# Side-chain swaps in a minibinder against a Pirellulaceae glycosyl transferase

The starting design is a three-helix, 63-residue minibinder set against a family 2 glycosyl transferase from Pirellulaceae. Every structure and outcome here is computed, and none is measured.

Target: MATSTIESPSKTDSPAFPLNPTDDVATLDYVPAIEKIADETAWESPDSTSYADDVLERIDDTLSLIAEAQQVACGNRPVTSFDISIIVPVYNARESLPEVLSRIEEVMPASCEVIVVDDGSTDGSWHYARSLMPKSNLTVLRRRKHHGRGSAIRMALRHSTGRVVAIQDADMAYDPADLLGAVWPILENKADAVYGSRRLRRDTRRGISIASRLSGRITTLVANLATGMKISDMESSHKVFRGDLIRSLELRECDRGFDAEVTAKVARRAKVVMEVPTSFEGEFLDDQFRPRFSTLMQTLRGLIQYRAA

Starting binder: MKYTKEEWKKDEKWFEELFDIVEKNPDDPKIIEEMERKMLKFMKLFAKLLESGKIDDEVFKGL

Here is the predicted structure of the unmutated complex.
Amino acid sequence: MATSTIESPSKTDSPAFPLNPTDDVATLDYVPAIEKIADETAWESPDSTSYADDVLERIDDTLSLIAEAQQVACGNRPVTSFDISIIVPVYNARESLPEVLSRIEEVMPASCEVIVVDDGSTDGSWHYARSLMPKSNLTVLRRRKHHGRGSAIRMALRHSTGRVVAIQDADMAYDPADLLGAVWPILENKADAVYGSRRLRRDTRRGISIASRLSGRITTLVANLATGMKISDMESSHKVFRGDLIRSLELRECDRGFDAEVTAKVARRAKVVMEVPTSFEGEFLDDQFRPRFSTLMQTLRGLIQYRAA
Amino acid sequence: MKYTKEEWKKDEKWFEELFDIVEKNPDDPKIIEEMERKMLKFMKLFAKLLESGKIDDEVFKGL
């Protein structure tokens, strides 16, 4: 560049990747009001970054062992009778429900019962589910109004008879075939509860946004700190329980907070909680998997509230 | 002194903006770690105040 004697101090031409535009600087400099209130109340001890990393490493090691055992158990054991209840809560799932039920029938043993609870759908889900009756291993129940997923699950629990209870949302993002690996440890008396985990799958076919993965990681780390459990994905749809365990938990939440309630109460009663990989075929927008601030705080409230109770 | 609904709304806006920063910088692990640390610190403080009864019940109404 030919510089004249006229000094015009040129700006440095490339602020390489300004990490923080003006709005981001304001965000990074903001001190949340909660910190000021905490300073006036009491200090929490410095945190446990290495503790969180140690927990995640132990979870990964355990899940490698479970995945190997799962393949052997599922592939090599003839099962002539299952005492399994699959609970399918339904709200406006007319499009996905037929595929979910068909997949359950394809992959689960005929001896399991399926309990569908329509939670006040308005899209024909109830009509479709009812049209499948009578069927010897299918129960179809209905709530006349929408009361929430937890309310539907609680209703189904009262009608369930299985030694093992599995939850399968009416959502094709979660493959029912993954339930086989989750029910087996409980049938063999090796676990009291099994959580599906999308993090253990590490399938990269459909990217989940960075923000959604971060939200799930934060929620799970907080859940582990609050309950003492060692799980990696509390928000996964797939949860499987020993039947007498889940039926003994006086569950109260009707909608939001159900996953936190059940997890906190399981943490108090279960001796062994395991995780298995759960496939996730999400084609939904990443916003569908980023819980909002209010949802995160309500989850935390539920974990703490029900941990002590 | 209790954590109020007005304070909740301000902190909510800030907390949501941390996710926006992460979305703008998806391949920068230092930014992601920093945002994670801020979110985790917030949630730990919220839990502590909740256990201590220092959160106004009005915060949860209408959620």

Helices 1 and 2 lay nonpolar side chains against two helical stretches of the target, around I210–V222 and F293–I304, with salt bridges to target R217, R290 and R307. They also touch the target's N-terminal segment, D24–W43. Below, residues belong to the binder unless marked as the target's, and the template is the best design so far.

## Trial 1: W8->L + F42->L + L50->I

Q: Is this variant predicted to bind more tightly than the starting template?

A: No; predicted binding is weaker. Positions 8 (helix 1) and 42 (helix 2) both lose target M297, and 42 also loses target F293 and I34. Position 50 keeps target R301 but loses I304. Leucine probably cannot fill the space the rings cover, though no swap is tested alone.

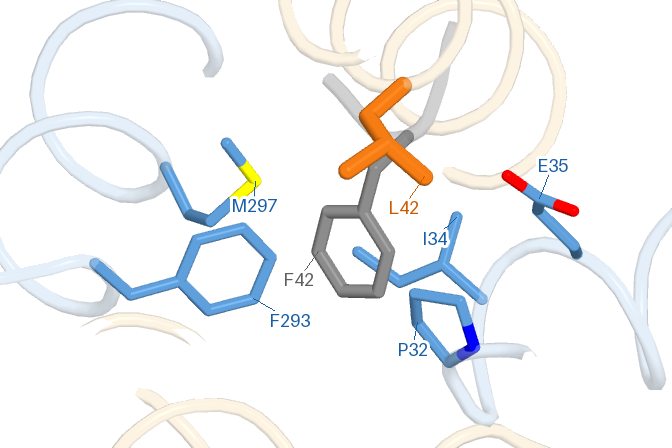
F42->L beside target P32, I34, F293 and M297, with the old side chain gray, the new one orange and target residues blue. In every panel, a dashed line is a polar contact in that particular model; the discussion ignores those that don't recur across predictions.

## Trial 2: M1->W + T4->S + L49->M

Q: What is the expected binding outcome of these swaps?

A: Probably improved binding, and all three enter the template. At the N-terminus, W1 rests on target I37, which methionine only grazes. Position 4 has no steady contact either way, and M49 in helix 2 keeps leucine's contacts with target I34 and I37. F60 gains target M297 and Q298. Extra nonpolar packing may help, but the credit cannot be divided.

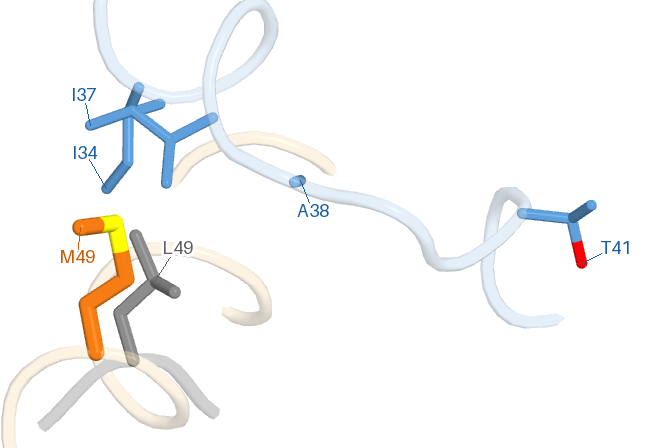
L49->M with target I34, I37, A38 and T41.

## Trial 3: W1->R

Q: Should this variant bind better or worse than the template?

A: Worse; predicted binding drops. Arginine still touches target I37 and adds a salt bridge to target E40, while F60 loses target M297. A charge pair at the chain's end apparently does not replace tryptophan's broad ring.

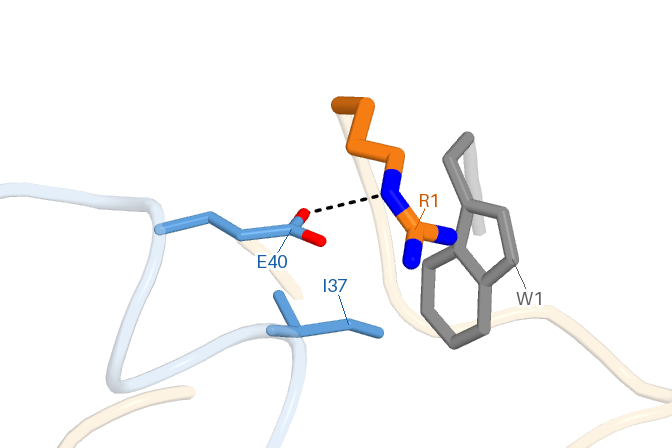
W1->R with target I37 and E40.

## Trial 4: D11->E + E17->R + K41->A

Q: Do these swaps damage the modelled interface?

A: Yes, predicted binding suffers. In helix 1, D11 hydrogen-bonds to target Y30 and the backbone of target A33 and I34, whereas the longer E11 only brushes target F293. R17 gives up a hydrogen bond to target T27, and A41 in helix 2 drops a salt bridge to target E35. W8 also loses packing, so several causes are possible.

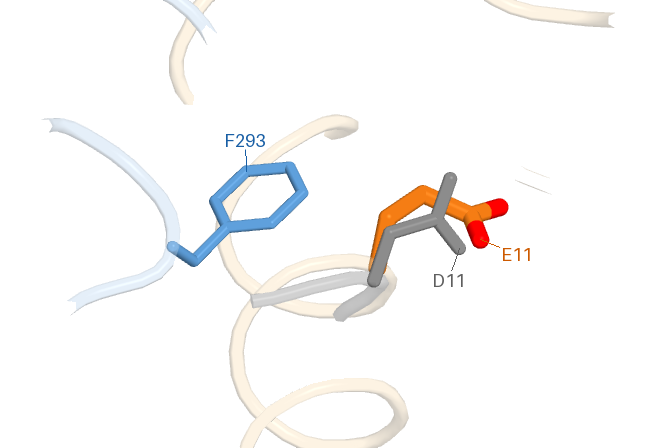
D11->E with target F293, the old binder laid onto the new pose.

## Trial 5: V22->F

Q: Would this variant be expected to bind more weakly or more strongly?

A: Much more weakly, most likely. Both side chains touch target I210 and L214 from helix 1, but with phenylalanine, F19 loses target S215 and E16 loses its packing on target F293. The ring may be too bulky here, disturbing how the helix sits.

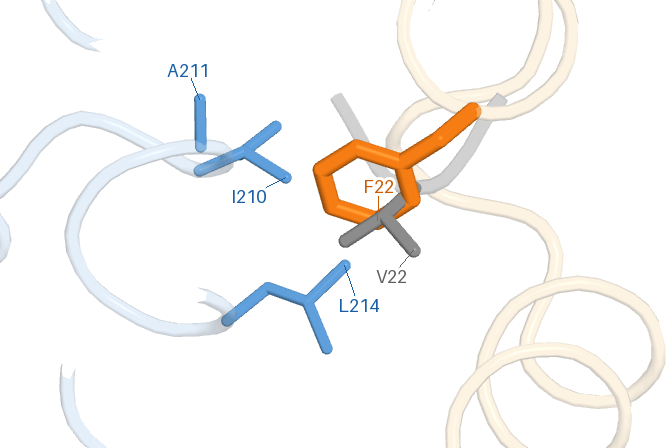
V22->F with target I210, A211 and L214.

## Trial 6: E23->Y + E33->Q + E34->W

Q: Does this variant bind more tightly than the template in the prediction?

A: No; predicted binding is weaker. Y23 in helix 1 trades a salt bridge with target R290 for packing against it. In helix 2, position 33 stays clear of the target, while W34 reaches target V25 and L28. The pose shifts and E16 loses its hold on target F293, which may outweigh the added packing.

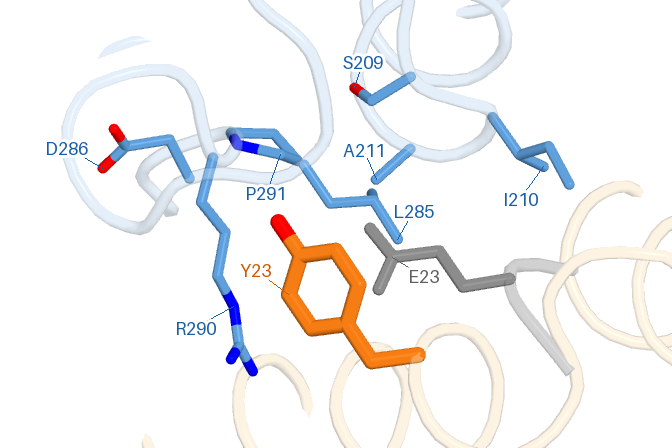
E23->Y with target I210, A211, R290 and P291.

## Trial 7: F15->Y + K24->Q + E51->K

Q: What binding outcome is expected here?

A: Probably diminished binding. Y15 in helix 1 keeps target F293 and L296 and adds a hydrogen bond to the backbone of target P291, but neighbouring E16 loses target F293. Position 24 makes little contact either way. K51 in helix 2 gives up the salt bridge to target R307, and putting a positive charge near that arginine plausibly contributes.

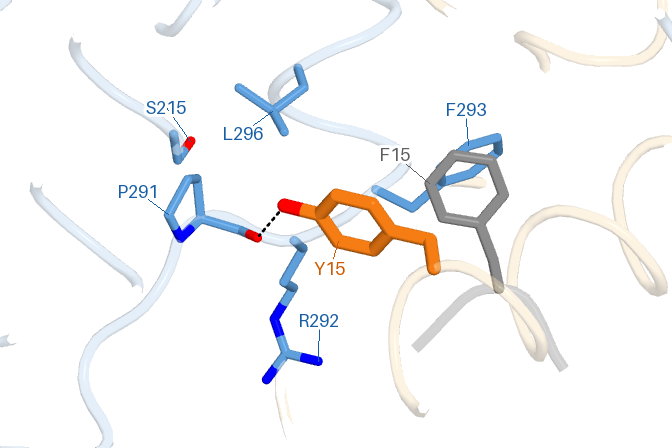
F15->Y with target P291, R292, F293 and L296.

## Trial 8: E12->Q + E16->R + M39->L

Q: As a candidate to order, is this variant predicted to bind better or worse?

A: Far worse; predicted binding drops sharply. In helix 1, Q12 still touches target F293, but R16 loses glutamate's salt bridge to target R290 and hydrogen bond to the target F293 backbone. L39 in helix 2 keeps target I218 but loses L214, and the pose shifts. The charge reversal beside target R290 is the likeliest cause, though it is not isolated.

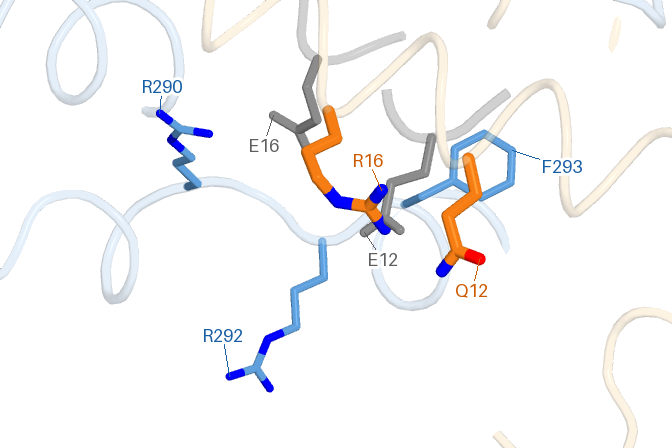
E16->R and E12->Q with target R290, R292 and F293.

## Trial 9: L45->Q

Q: Does this swap harm the predicted interface?

A: No, it likely benefits binding, and Q45 joins the template. This helix 2 position keeps target I34 but loses E35 and A38, and E23 loses its salt bridge to target R290. These losses do not explain the gain. Perhaps a polar amide suits a partly exposed spot better than leucine.

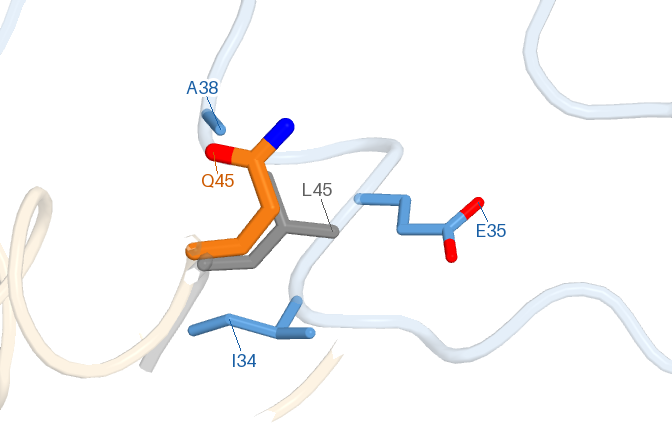
L45->Q with target I34, E35 and A38.

## Trial 10: E17->K

Q: Would predicted binding be weaker or stronger than the template's?

A: Probably neither; it is roughly equal, and the template stays. Lysine packs against target T27 where glutamate forms a hydrogen bond, and the pose shifts. That bond seems dispensable.

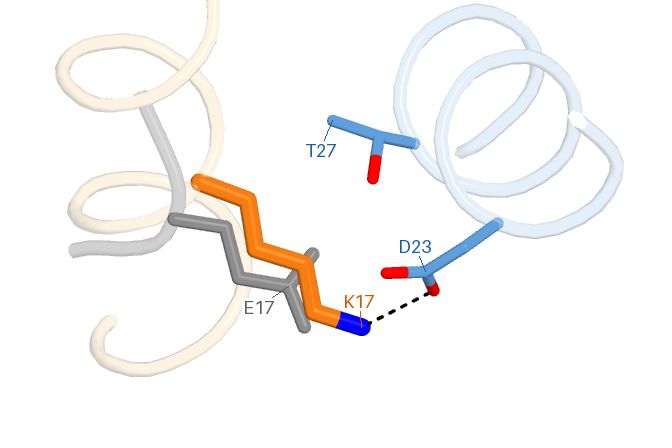
E17->K with target D23 and T27.

## Trial 11: W14->F + L40->E + E51->K

Q: Is tighter binding predicted for this variant?

A: No; predicted binding is far weaker. W14 in helix 1 touches target T27, Y30 and P32 and donates a backbone-directed hydrogen bond, while F14 holds none of these contacts. E40 in helix 2 sets a charge against nonpolar target L221, and K51 again loses target R307. The pose shifts, and any of the three could contribute.

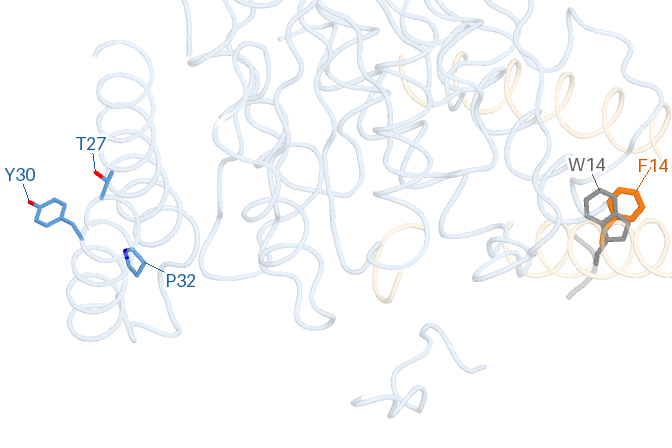
W14->F with target T27, Y30 and P32.

## Trial 12: F60->Y

Q: What is this swap expected to do to binding?

A: Probably improve it, and Y60 is carried forward. In helix 3, phenylalanine lies against target M297, Q298 and R301, whereas tyrosine only skims target R301 and Q305. As the pose shifts, G62 gains a backbone hydrogen bond to target Q298 and L63 reaches target M297. The benefit may come from this reseated tail.

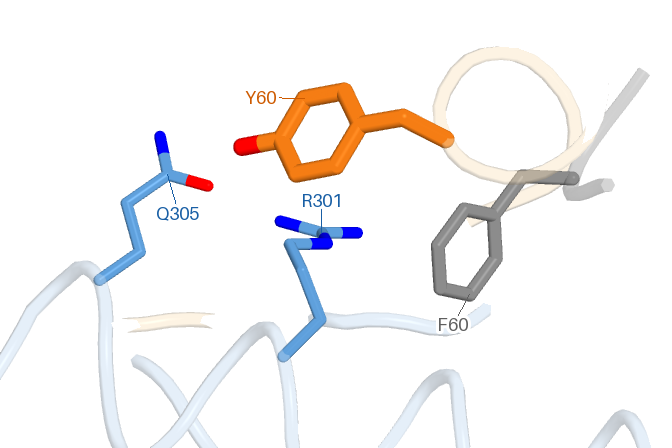
F60->Y with target R301 and Q305, the old binder laid onto the new pose.

## Trial 13: E7->D

Q: Is predicted binding better or worse with this swap?

A: Neither, it is about the same, so the template keeps E7. The pose shifts, but neither acid has a steady target contact from this helix 1 position, which probably makes its length unimportant.

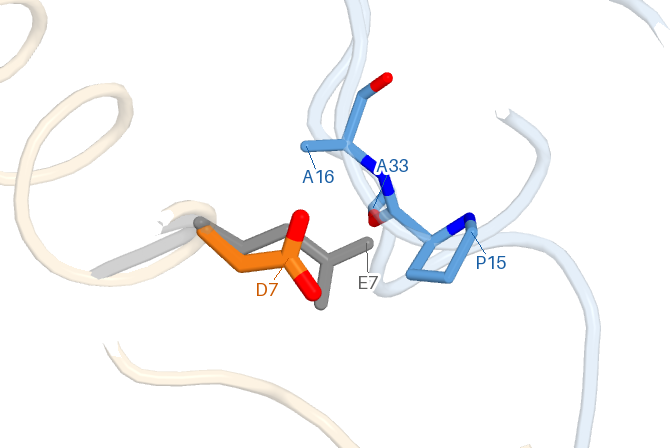
E7->D with target P15, A16 and A33, the old binder laid onto the new pose.

## Trial 14: E17->K

Q: Does this swap damage the interface now that the template carries Y60?

A: No, predicted binding holds about level, and the template stays. E17 now lacks steady contact, while lysine touches target T27 and forms a salt bridge with target D23. That pair may be too exposed to add much.

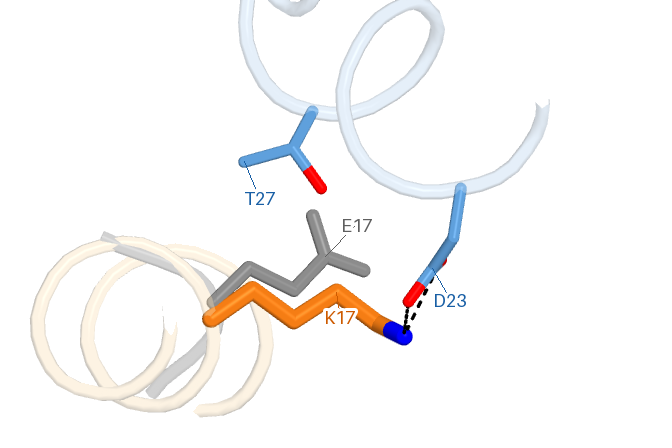
E17->K with target D23 and T27, the old binder laid onto the new pose.

## Trial 15: M39->E

Q: Should this variant bind more weakly or more strongly?

A: Probably neither; predicted binding is roughly equal, and M39 stays. Glutamate keeps target I218, loses L214 and hydrogen-bonds to target S215, while F19 and M43 lose some packing. The polar partner may offset the cost of a charge among nonpolar residues.

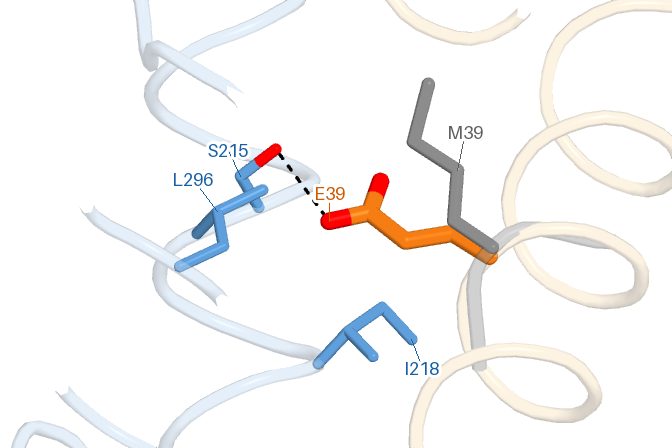
M39->E with target S215, I218 and L296, the old binder laid onto the new pose.

## Trial 16: I55->V

Q: Is this variant predicted to bind more tightly than the template?

A: No, predicted binding is essentially unchanged, and I55 stays. Neither side chain has a steady target contact from this loop, so the lost methyl group seems to matter little.

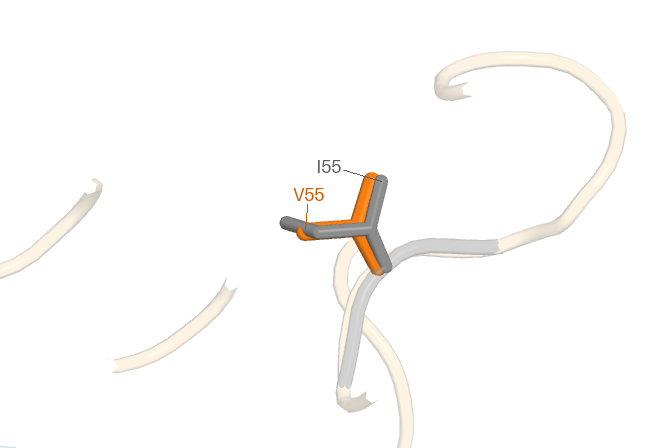
I55->V, with no target residue close enough to draw and the old binder laid onto the new pose.

## The final design

The best design is the template from trial 12, carrying M1->W + T4->S + L45->Q + L49->M + F60->Y. It is predicted to bind far better than the start, with a confidently modelled interface. That model shows no steady contact with the target's N-terminal segment, or from any of the five changed residues, so their effects may be indirect.

Final binder: WKYSKEEWKKDEKWFEELFDIVEKNPDDPKIIEEMERKMLKFMKQFAKMLESGKIDDEVYKGL

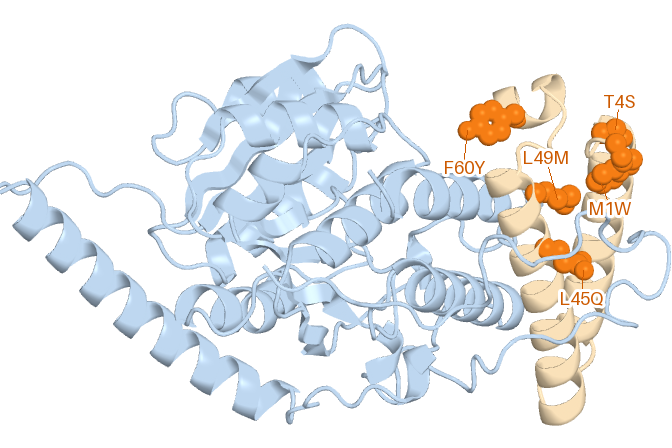
The whole final complex, with the target pale blue, the binder pale orange and side chains that differ from the start as orange spheres.

## What this target wants

The predictions favor a nonpolar core: aromatic W8, F15, F19, F42 and F46, with M43 and L50, covering target F293, L296, M297, L300 and I304. Compact V22 suits target I210 and L214, and L40 meets target I218 and L221. Acids at 16 and 20 pair with target R290, at 36 with target R217, and at 51 with target R307. At the margins, the predictions favor glutamine at 45, tyrosine at 60 and tryptophan over arginine at 1, while tolerating the single swaps tried at 7, 17, 39 and 55.

The clearest thing to avoid is a bulky ring at 22. Smaller side chains at 8, 14 and 42, and positive charges at 16 and 51, also look unfavorable, though they appear only in combined swaps.